The nanobody in this run covered a largely helical patch on an anti-sigma regulatory factor (Ser/Thr protein kinase) from Allonocardiopsis opalescens. The patch combined exposed hydrophobic side chains with a few charged ones. All structures and effects on binding described here were inferred by computation, and none was observed in an experiment.

Target sequence: MHELILDKSISLPATDVMVGTARRFAAGILVGTPVVADAELIASELATNALRSVPAGGDAEFTVRVRLSTGLARIEVRDEGPDLWRPGADQVSGDDGERYGLAMVSLLASRFGARRDRAEHVVWAELSWQPR

Starting nanobody: EVQLVESGGGLVQTGGSLRLSCTASGSISSFSKMGWYRQVPGTQYELVAGISSDGRTNYEDSVKGRFTISRDNAKNTLYLQMNSLKPEDTGMYYCAGILVSSRKMSWGQGTQVTVSS

A model of the two together, with the target as the first chain:
Amino acid sequence: MHELILDKSISLPATDVMVGTARRFAAGILVGTPVVADAELIASELATNALRSVPAGGDAEFTVRVRLSTGLARIEVRDEGPDLWRPGADQVSGDDGERYGLAMVSLLASRFGARRDRAEHVVWAELSWQPR
Amino acid sequence: EVQLVESGGGLVQTGGSLRLSCTASGSISSFSKMGWYRQVPGTQYELVAGISSDGRTNYEDSVKGRFTISRDNAKNTLYLQMNSLKPEDTGMYYCAGILVSSRKMSWGQGTQVTVSS
């Protein structure tokens, strides 16, 4: 069982510049863990995926949640979801738009996944290690 | 810049085996993690198997026990041994890795695997 140490969230405007902020947020919480470098990459990729999932512009936001437990880190990115979703704009379930964005997450994470809950879309990844 | 080139794909019957190779133009140690991805017709790309620079491996559940990823640093080559192949393993297989220097993914062009029933 992993004992919870930290559970922090930040909401950011859905803009390209905020991907760097999401990365630094995750790195700050996970500093001192053996997974911080991988977590930076994952946070960047999940934040970038969130930008692709919402309409362009400064009105949309995404939320990064980072949970640090003994030997486990979990990064979640939640976007504003399907109430803003348009079928034509979100047909990136077609091939090209998703090929590279989540590939790095799948290689780096111990587990990853997505969930949809009413008006929210959450993509998450976990990183595990042997604690000392 | 390190390029990746896949080979070893082809047509094989159900139950057969193939060994995929991925040769790096430079040192394979340029990658912190490498993996094999596949695109099965009508689906998104998925990681089949990954290997870290220290040799730890991970596998997608559907291929565990049938596929083995390995690497040979002296030959700058990543391998995927695929045994007990099934028609659902049909797809384009890609070698990829995360470059230590840029922290970006480098991809090969892919090799086709077709498993007939």
């Amino acid at each position: 069982m992993h004992e919870l140490i930290l559970d922090k969230s930040i909401s950011l405007p859905a803009t390209d510049v905020m991907v760097g902020t999401a990365r630094r947020f995750a790195a700050g919480i996970l500093v001192g863990t053996p997974v911080v470098a991988d977590a930076e990459l994952i946070a960047s990729e999940l934040a970038t995926n969130a930008l692709r999932s919402v309409p362009a512009g400064g009105d949309a936001e995404f939320t990064v949640r980072v949970r640090l437990s003994t030997g486990l880190a979990r990064i979640e990115v939640r976007d504003e979801g399907p109430d803003l979703w348009r079928p034509g704009a979100d047909q990136v379930s077609g091939d090209d738009g998703e090929r590279y964005g989540l590939a790095m997450v799948s290689l780096l994470a111990s587990r990853f996944g997505a969930r949809r809950d009413r008006a929210e879309h959450v993509v998450w990844a976990e990183l595990s290690w042997q604690p000392r | 810049e390190v390029q990746l080139v896949e080979s070893g794909g082809g047509l094989v019957q159900t139950g057969g085996s193939l060994r995929l190779s991925c040769t790096a133009s430079g040192s394979i140690s340029s990658f912190s993690k490498m993996g094999w991805y596949r695109q099965v017709p009508g689906t998104q790309y998925e990681l089949v198997a990954g290997i870290s620079s220290d040799g730890r491996t991970n596998y997608e559940d559907s291929v565990k026990g049938r596929f083995t990823i390995s690497r040979d640093n002296a030959k700058n080559t990543l391998y995927l041994q695929m045994n007990s192949l099934k028609p659902e393993d049909t797809g384009m297989y890609y070698c990829a890795g995360i470059l230590v220097s840029s922290r970006k993914m480098s991809w090969g062009q892919g090799t086709q695997v077709t498993v007939s029933s």

Residues are numbered sequentially along each chain, without an antibody numbering scheme. In the starting model, the binder's Lys33 (CDR1), Ile98 and Met105 (CDR3), and framework residues Tyr37, Leu47 and Trp107 lay against the target helix carrying Tyr100, Ala103, Met104, Ser106, Leu107 and Leu108. The binder's Arg103 reached over to the target's Arg23, Glu40 and Leu41. Each step mutated the best design so far, called the parent, and was compared with it.

## Step 1: Arg103Ser

The binder's Arg103, in CDR3, formed a salt bridge with the target's Glu40 and rested on Leu41, while lying close to the like charge of Arg23. Changing it to serine was predicted to be harmless but no help, and the starting design remained the parent.

Ser103 kept the contact with Leu41. Removing the charge took away an attraction and a repulsion together, and the two may have roughly cancelled.

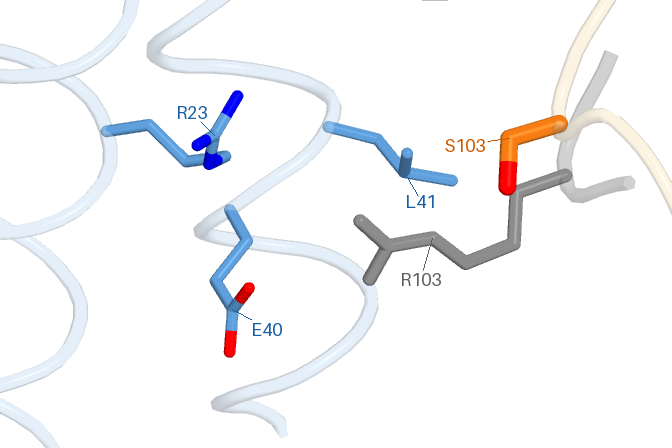
Arg103Ser near the target's Arg23, Glu40 and Leu41, with the old side chain in gray, the new one in orange and target residues in blue. Only one of the repeated predictions is pictured each time, with dashes for its possible hydrogen bonds; the text follows the consensus of the predictions, so the two can differ.

## Step 2: Gly35Trp and Met105Tyr

Two binder residues became aromatic: Gly35 in CDR1, which only grazed the target's Leu107, and Met105 in CDR3, which lay against Ala103 and Met104. The predicted effect was strongly negative, and both mutations were dropped.

The variant had no reliable placement on the target. Either ring could have crowded the helix, and this step could not separate their effects.

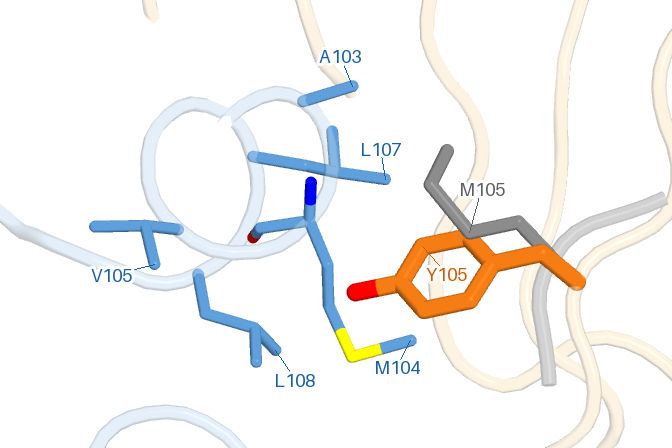
Met105Tyr, overlaid on the parent's pose, beside the target's Ala103, Met104, Leu107 and Leu108.

## Step 3: Lys33Asp and Gly50Leu

The binder's Lys33 leaned on the target's Leu107 and Leu108, and Gly50 in CDR2 just brushed Leu107. With aspartate and leucine in their places, the design ranked far lower than the parent and was set aside.

No dependable binding arrangement emerged. Aspartate may have brought a negative charge too near the target's Asp38, or leucine may have taken up room that Leu107 needed.

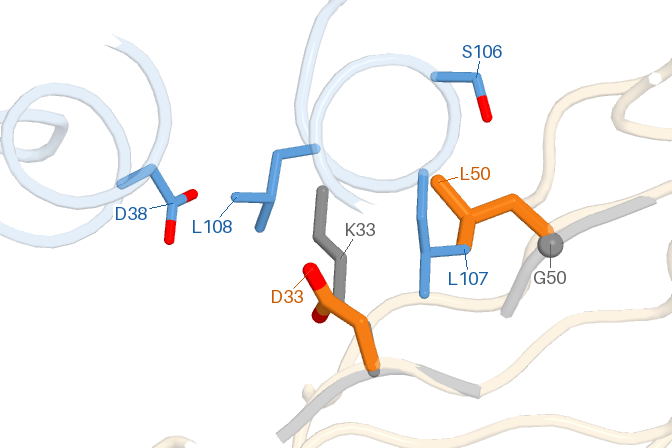
Lys33Asp and Gly50Leu, overlaid on the parent's pose, with the target's Asp38, Ser106, Leu107 and Leu108.

## Step 4: Lys33Arg

This mutation kept the positive charge of the binder's Lys33, whose long side chain lay across the target's Leu107 and Leu108. Predicted affinity was essentially unchanged, so the parent kept its lysine.

Arg33 held both leucine contacts and added a salt bridge to the target's Asp38. The new pair brought no evident gain, perhaps because stripping water from the charges and immobilizing a flexible side chain offset the attraction.

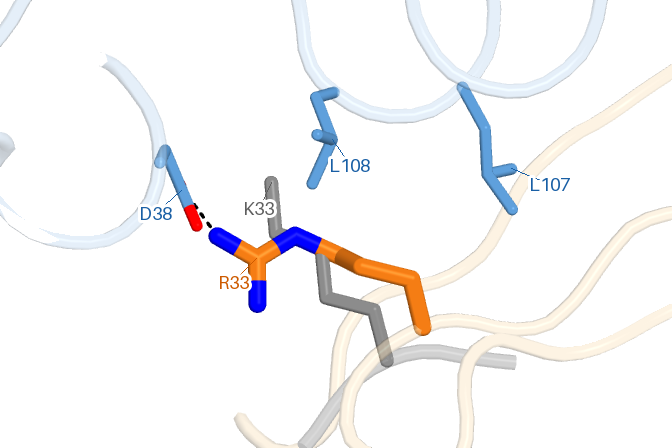
Lys33Arg with the target's Asp38, Leu107 and Leu108.

## Step 5: Arg103Ile

Isoleucine replaced the binder's Arg103, which sat on the target's Leu41 between Glu40 and Arg23. The mutation was predicted to diminish binding and was not kept.

Ile103 made only glancing contact with the target's Leu41 and Met104. Serine had also given up the charge, at no predicted cost, but had stayed against Leu41. The stiff, branched isoleucine therefore probably fitted this spot poorly, despite being hydrophobic.

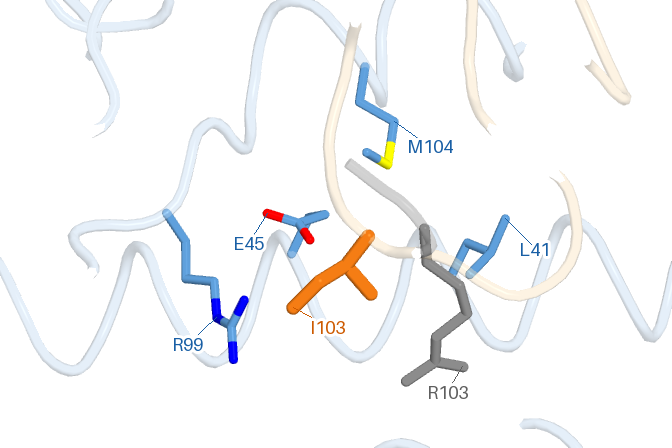
Arg103Ile, with the parent overlaid on the new pose, near the target's Leu41, Glu45, Arg99 and Met104.

## Step 6: Lys33Ile

The binder's Lys33, in contact with the target's Leu107 and Leu108, was exchanged for isoleucine. Predicted affinity was much lower, and the parent stayed as it was.

The model could not settle on a bound position. Lysine and arginine both offer an unbranched stalk to the leucines and a polar tip to the surroundings of the target's Asp38. Isoleucine offers neither, which may explain the result.

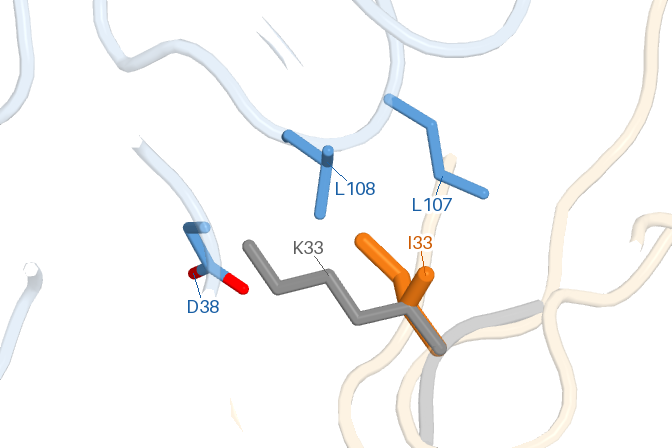
Lys33Ile, overlaid on the parent's pose, beside the target's Asp38, Leu107 and Leu108.

## Step 7: Lys33His and Asn58Lys

Histidine took the place of the binder's Lys33 over the target's Leu107 and Leu108, and lysine replaced Asn58, a CDR2 residue with no consistent target contact. The pair was predicted to boost binding, and this design became the parent.

His33 preserved the packing on both leucines, while Lys58 donated hydrogen bonds to the backbone of the target's Ser106 and Ala109. Backbone carbonyls at the end of a helix are good partners for a lysine, so this was a plausible source of the gain. Neither mutation was made alone, however, and the credit belonged to the pair.

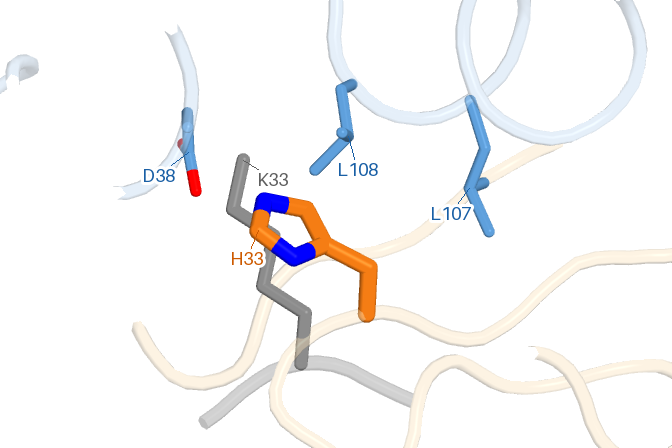
Lys33His with the target's Asp38, Leu107 and Leu108.

## Step 8: Gly35Ser

The binder's Gly35, in light contact with the target's Leu107, was given the small side chain of serine. The variant ranked lower than the parent and was discarded.

Ser35 pressed more fully against Leu107, so added contact did not mean a better design. The leucine probably fitted best into the space left by glycine, and a hydroxyl beside it may have been costly to bury.

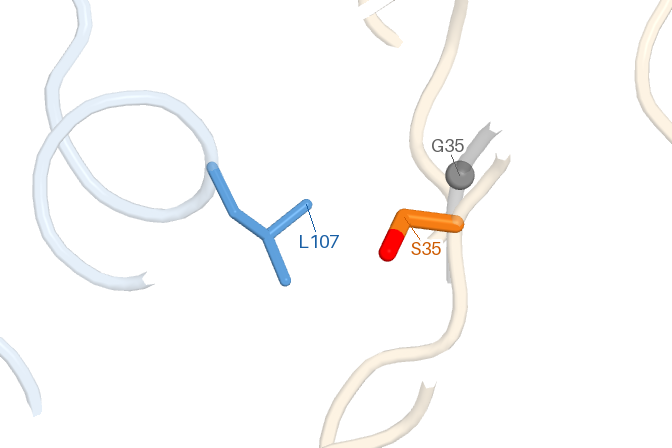
Gly35Ser next to the target's Leu107.

## Step 9: Ile98Tyr

In CDR3, the binder's Ile98 nestled among the target's Met104, Leu107 and Leu108. Substituting tyrosine had a negative predicted effect, so isoleucine stayed.

Tyr98 kept Met104 and reached the target's Leu41 but lost both Leu107 and Leu108. The binder's Met105 picked up Leu107, while its Leu47 came off the target's Ser106 and its Arg103 came off Leu41. The long, flat ring apparently suited this cluster less well than a compact aliphatic group and disturbed its neighbors.

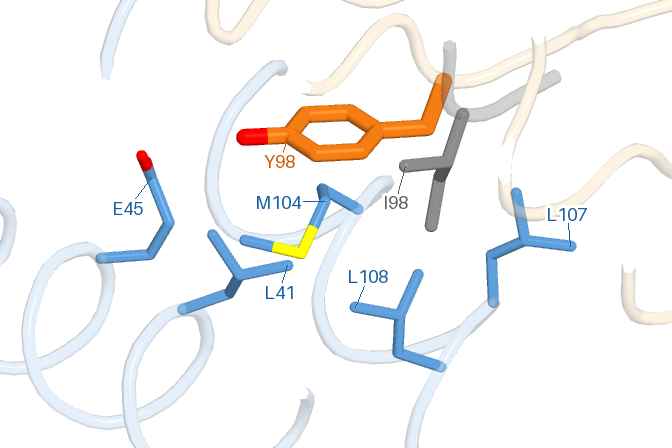
Ile98Tyr among the target's Leu41, Glu45, Met104, Leu107 and Leu108.

## Step 10: Lys58Tyr

The binder's Lys58, hydrogen bonded to the backbone of the target's Ser106 and Ala109, was changed to tyrosine. This was predicted to be harmful and was not carried forward.

Tyr58 found no lasting partner, and the binder shifted on the target. The result suggested that the lysine helped anchor this edge of the interface, although it did not show whether His33 had also contributed in step 7.

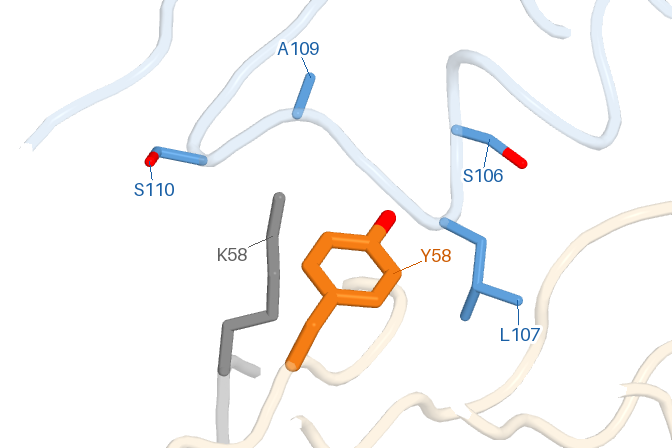
Lys58Tyr near the target's Ser106, Leu107, Ala109 and Ser110.

## Step 11: Met34Phe and Ile98Thr

Phenylalanine replaced the binder's Met34, a CDR1 residue that scarcely met the target's Leu107, and threonine replaced Ile98, which contacted Met104, Leu107 and Leu108. Together they were predicted to diminish binding sharply, and the parent was retained.

Phe34 remained marginal to Leu107, and Thr98 kept only a faint contact with Met104. Elsewhere, the binder's Gln44 came to rest on the target's Gln91. Lost hydrophobic packing at position 98 was a likely cause, but phenylalanine could also have strained the nanobody's core.

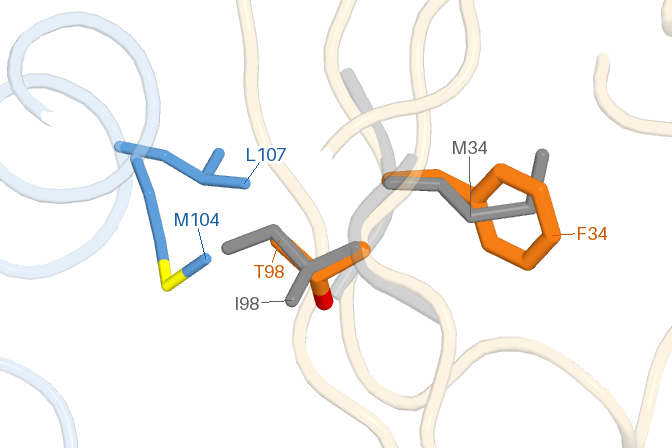
Ile98Thr and Met34Phe, with the parent overlaid on the new pose, beside the target's Met104 and Leu107.

## Step 12: His33Tyr and Lys104Trp

The binder's His33, lying on the target's Leu107 and Leu108, became tyrosine, and Lys104 in CDR3, which skimmed the target's Met104, became tryptophan. The design ranked far lower, and neither mutation was kept.

Tyr33 retained the leucines and both touched and hydrogen bonded to the target's Asp38, whereas Trp104 had no stable contact. The binder moved, and its Lys58 gained a hydrogen bond to the backbone of Leu107. These contacts did not explain so large a drop, which could have come from either mutation.

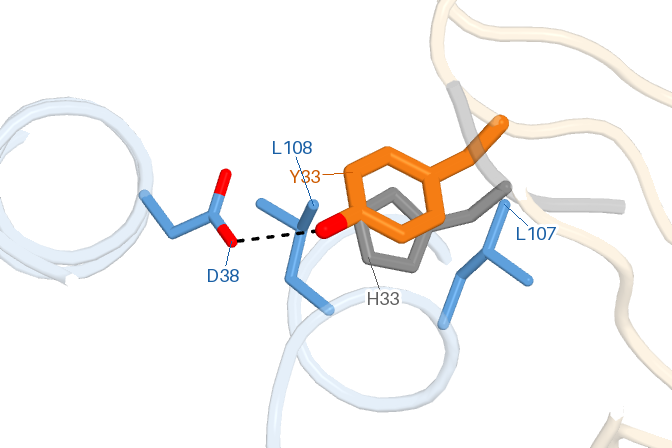
His33Tyr with the target's Asp38, Leu107 and Leu108.

## Step 13: Gly35Trp

Tryptophan was introduced on its own at the binder's Gly35, next to the target's Leu107. The mutation was predicted to be very harmful, and glycine remained.

No trustworthy complex was obtained. Taken with the serine result, this suggested that there was almost no room between position 35 and the helix. It also meant that Gly35Trp could have accounted for step 2 by itself, leaving the effect of Met105Tyr unknown.

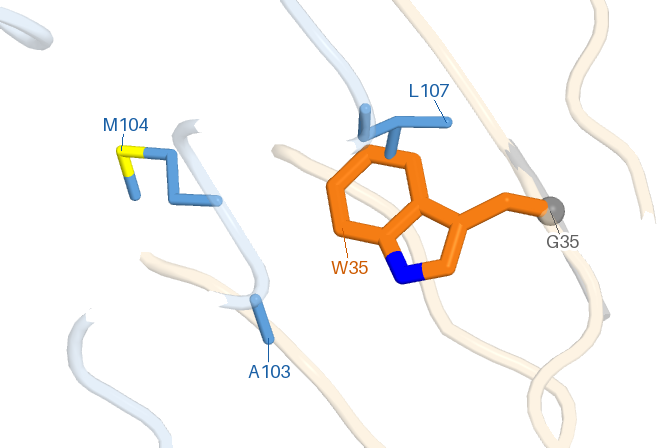
Gly35Trp, overlaid on the parent's pose, with the target's Ala103, Met104 and Leu107.

## Step 14: Gly50Trp and Arg103Gln

The binder's Gly50, at the fringe of the target's Leu107, was mutated to tryptophan, and Arg103, beside Arg23, Glu40 and Leu41, to glutamine. Predicted affinity fell far below that of the parent, which was kept.

The binder's position on the target became uncertain. Since position 103 had accepted a neutral serine, bulk at position 50 was the likelier cause, though neither mutation was tested separately.

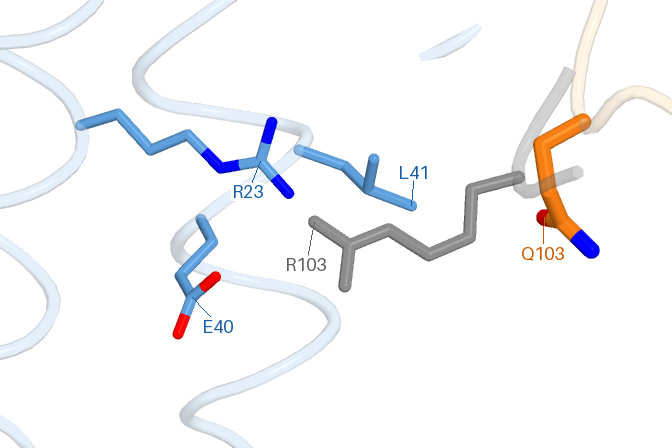
Arg103Gln near the target's Arg23, Glu40 and Leu41.

## Step 15: Arg56Met

The binder's Arg56, in CDR2, had no regular contact with the target. Replacing it with methionine had a neutral predicted effect, and the parent did not change.

Met56 did not engage the target either, so the loss of charge probably occurred too far from the interface to matter.

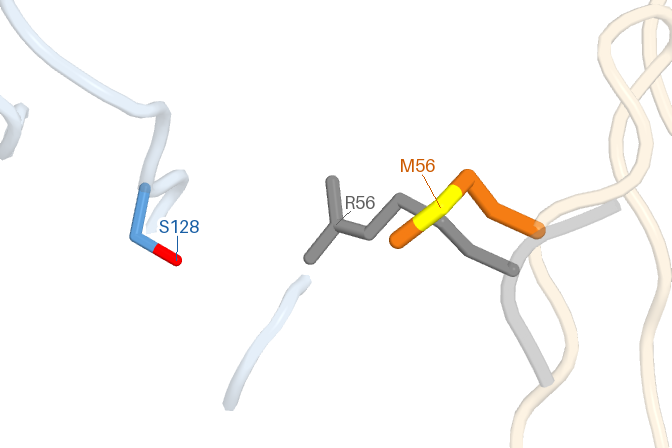
Arg56Met with the target's Ser128.

## Step 16: Arg103Glu

This mutation reversed the charge of the binder's Arg103, which paired with the target's Glu40, rested on Leu41 and lay near Arg23. The predicted effect was positive, and the variant became the new parent.

Glu103 formed a salt bridge with Arg23 and stayed against Leu41, although the binder's Met105 lost its contact with the target's Ala103. Serine had merely removed the charge, whereas glutamate turned the repulsion from Arg23 into an attraction. Arg23 thus appeared to be a better partner for this position than Glu40.

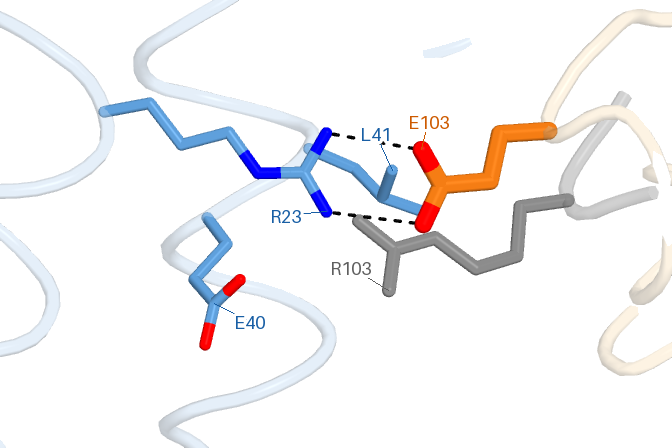
Arg103Glu with the target's Arg23, Glu40 and Leu41.

## Step 17: Arg56Ala

The binder's Arg56, still without a steady partner on the target, was trimmed to alanine. The variant ranked about level with the parent and was not adopted.

Ala56 likewise stayed clear of the target. The binder's Lys58 gained a hydrogen bond to the backbone of the target's Leu107, and its Gln44 lost contact with Ser93. As with methionine, the side chain at position 56 seemed to matter little.

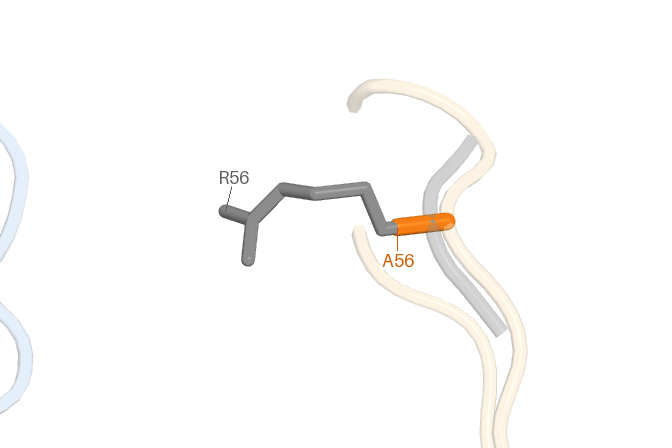
Close-up of Arg56Ala, with no target residue near enough to be drawn.

## The resulting design

The best design came from step 16 and carried Lys33His, Asn58Lys and Arg103Glu. It ranked far higher than the starting nanobody.

Final sequence: EVQLVESGGGLVQTGGSLRLSCTASGSISSFSHMGWYRQVPGTQYELVAGISSDGRTKYEDSVKGRFTISRDNAKNTLYLQMNSLKPEDTGMYYCAGILVSSEKMSWGQGTQVTVSS

Its interface was predicted with confidence. In this model the binder's His33 also hydrogen bonded to the target's Asp38, Tyr37 bonded to the backbone of Ala103, and Met105 and Trp107 both lay on Tyr100. The binder's Gln44 and Tyr45 met the target loop from Gln91 to Gly94, with a backbone hydrogen bond between Tyr45 and Val92.

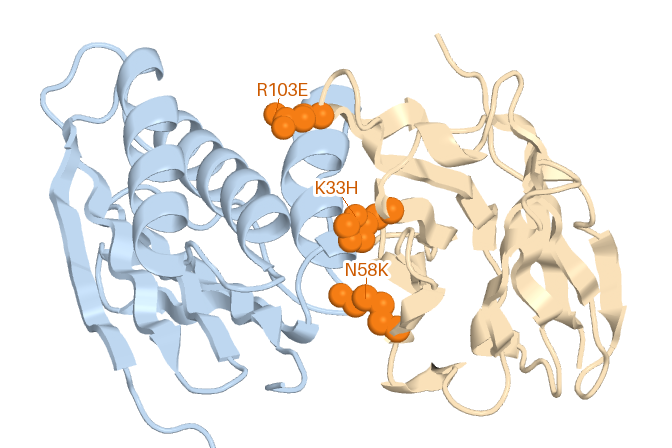
The whole final complex, with the target in pale blue, the binder in pale orange and the side chains that differ from the start as orange spheres.

## What the predictions favored

The predictions favored a close hydrophobic fit around the target's Met104, Leu107 and Leu108, with compact isoleucine at binder position 98 and glycine at 35. Glycine was also the safer choice at 50, although larger residues there were tried only alongside other mutations. The binder's Tyr37, Leu47, Met105 and Trp107 completed the cover of the helix, but none was varied alone.

Around that core, the preferred side chains were polar. Position 33 suited histidine, lysine or arginine, each able to lie on the leucines near the target's Asp38. Position 58 favored lysine, bonding to the backbone of the target's Ser106 and Ala109, and position 103 favored glutamate, pairing with Arg23 while touching Leu41. Position 56 made little difference.

The changes to avoid, by these predictions, were a side chain at 35, isoleucine at 33 or 103, and tyrosine at 58 or 98. Extra contacts were an unreliable guide, since neither a new salt bridge at 33 nor closer packing at 35 raised predicted affinity.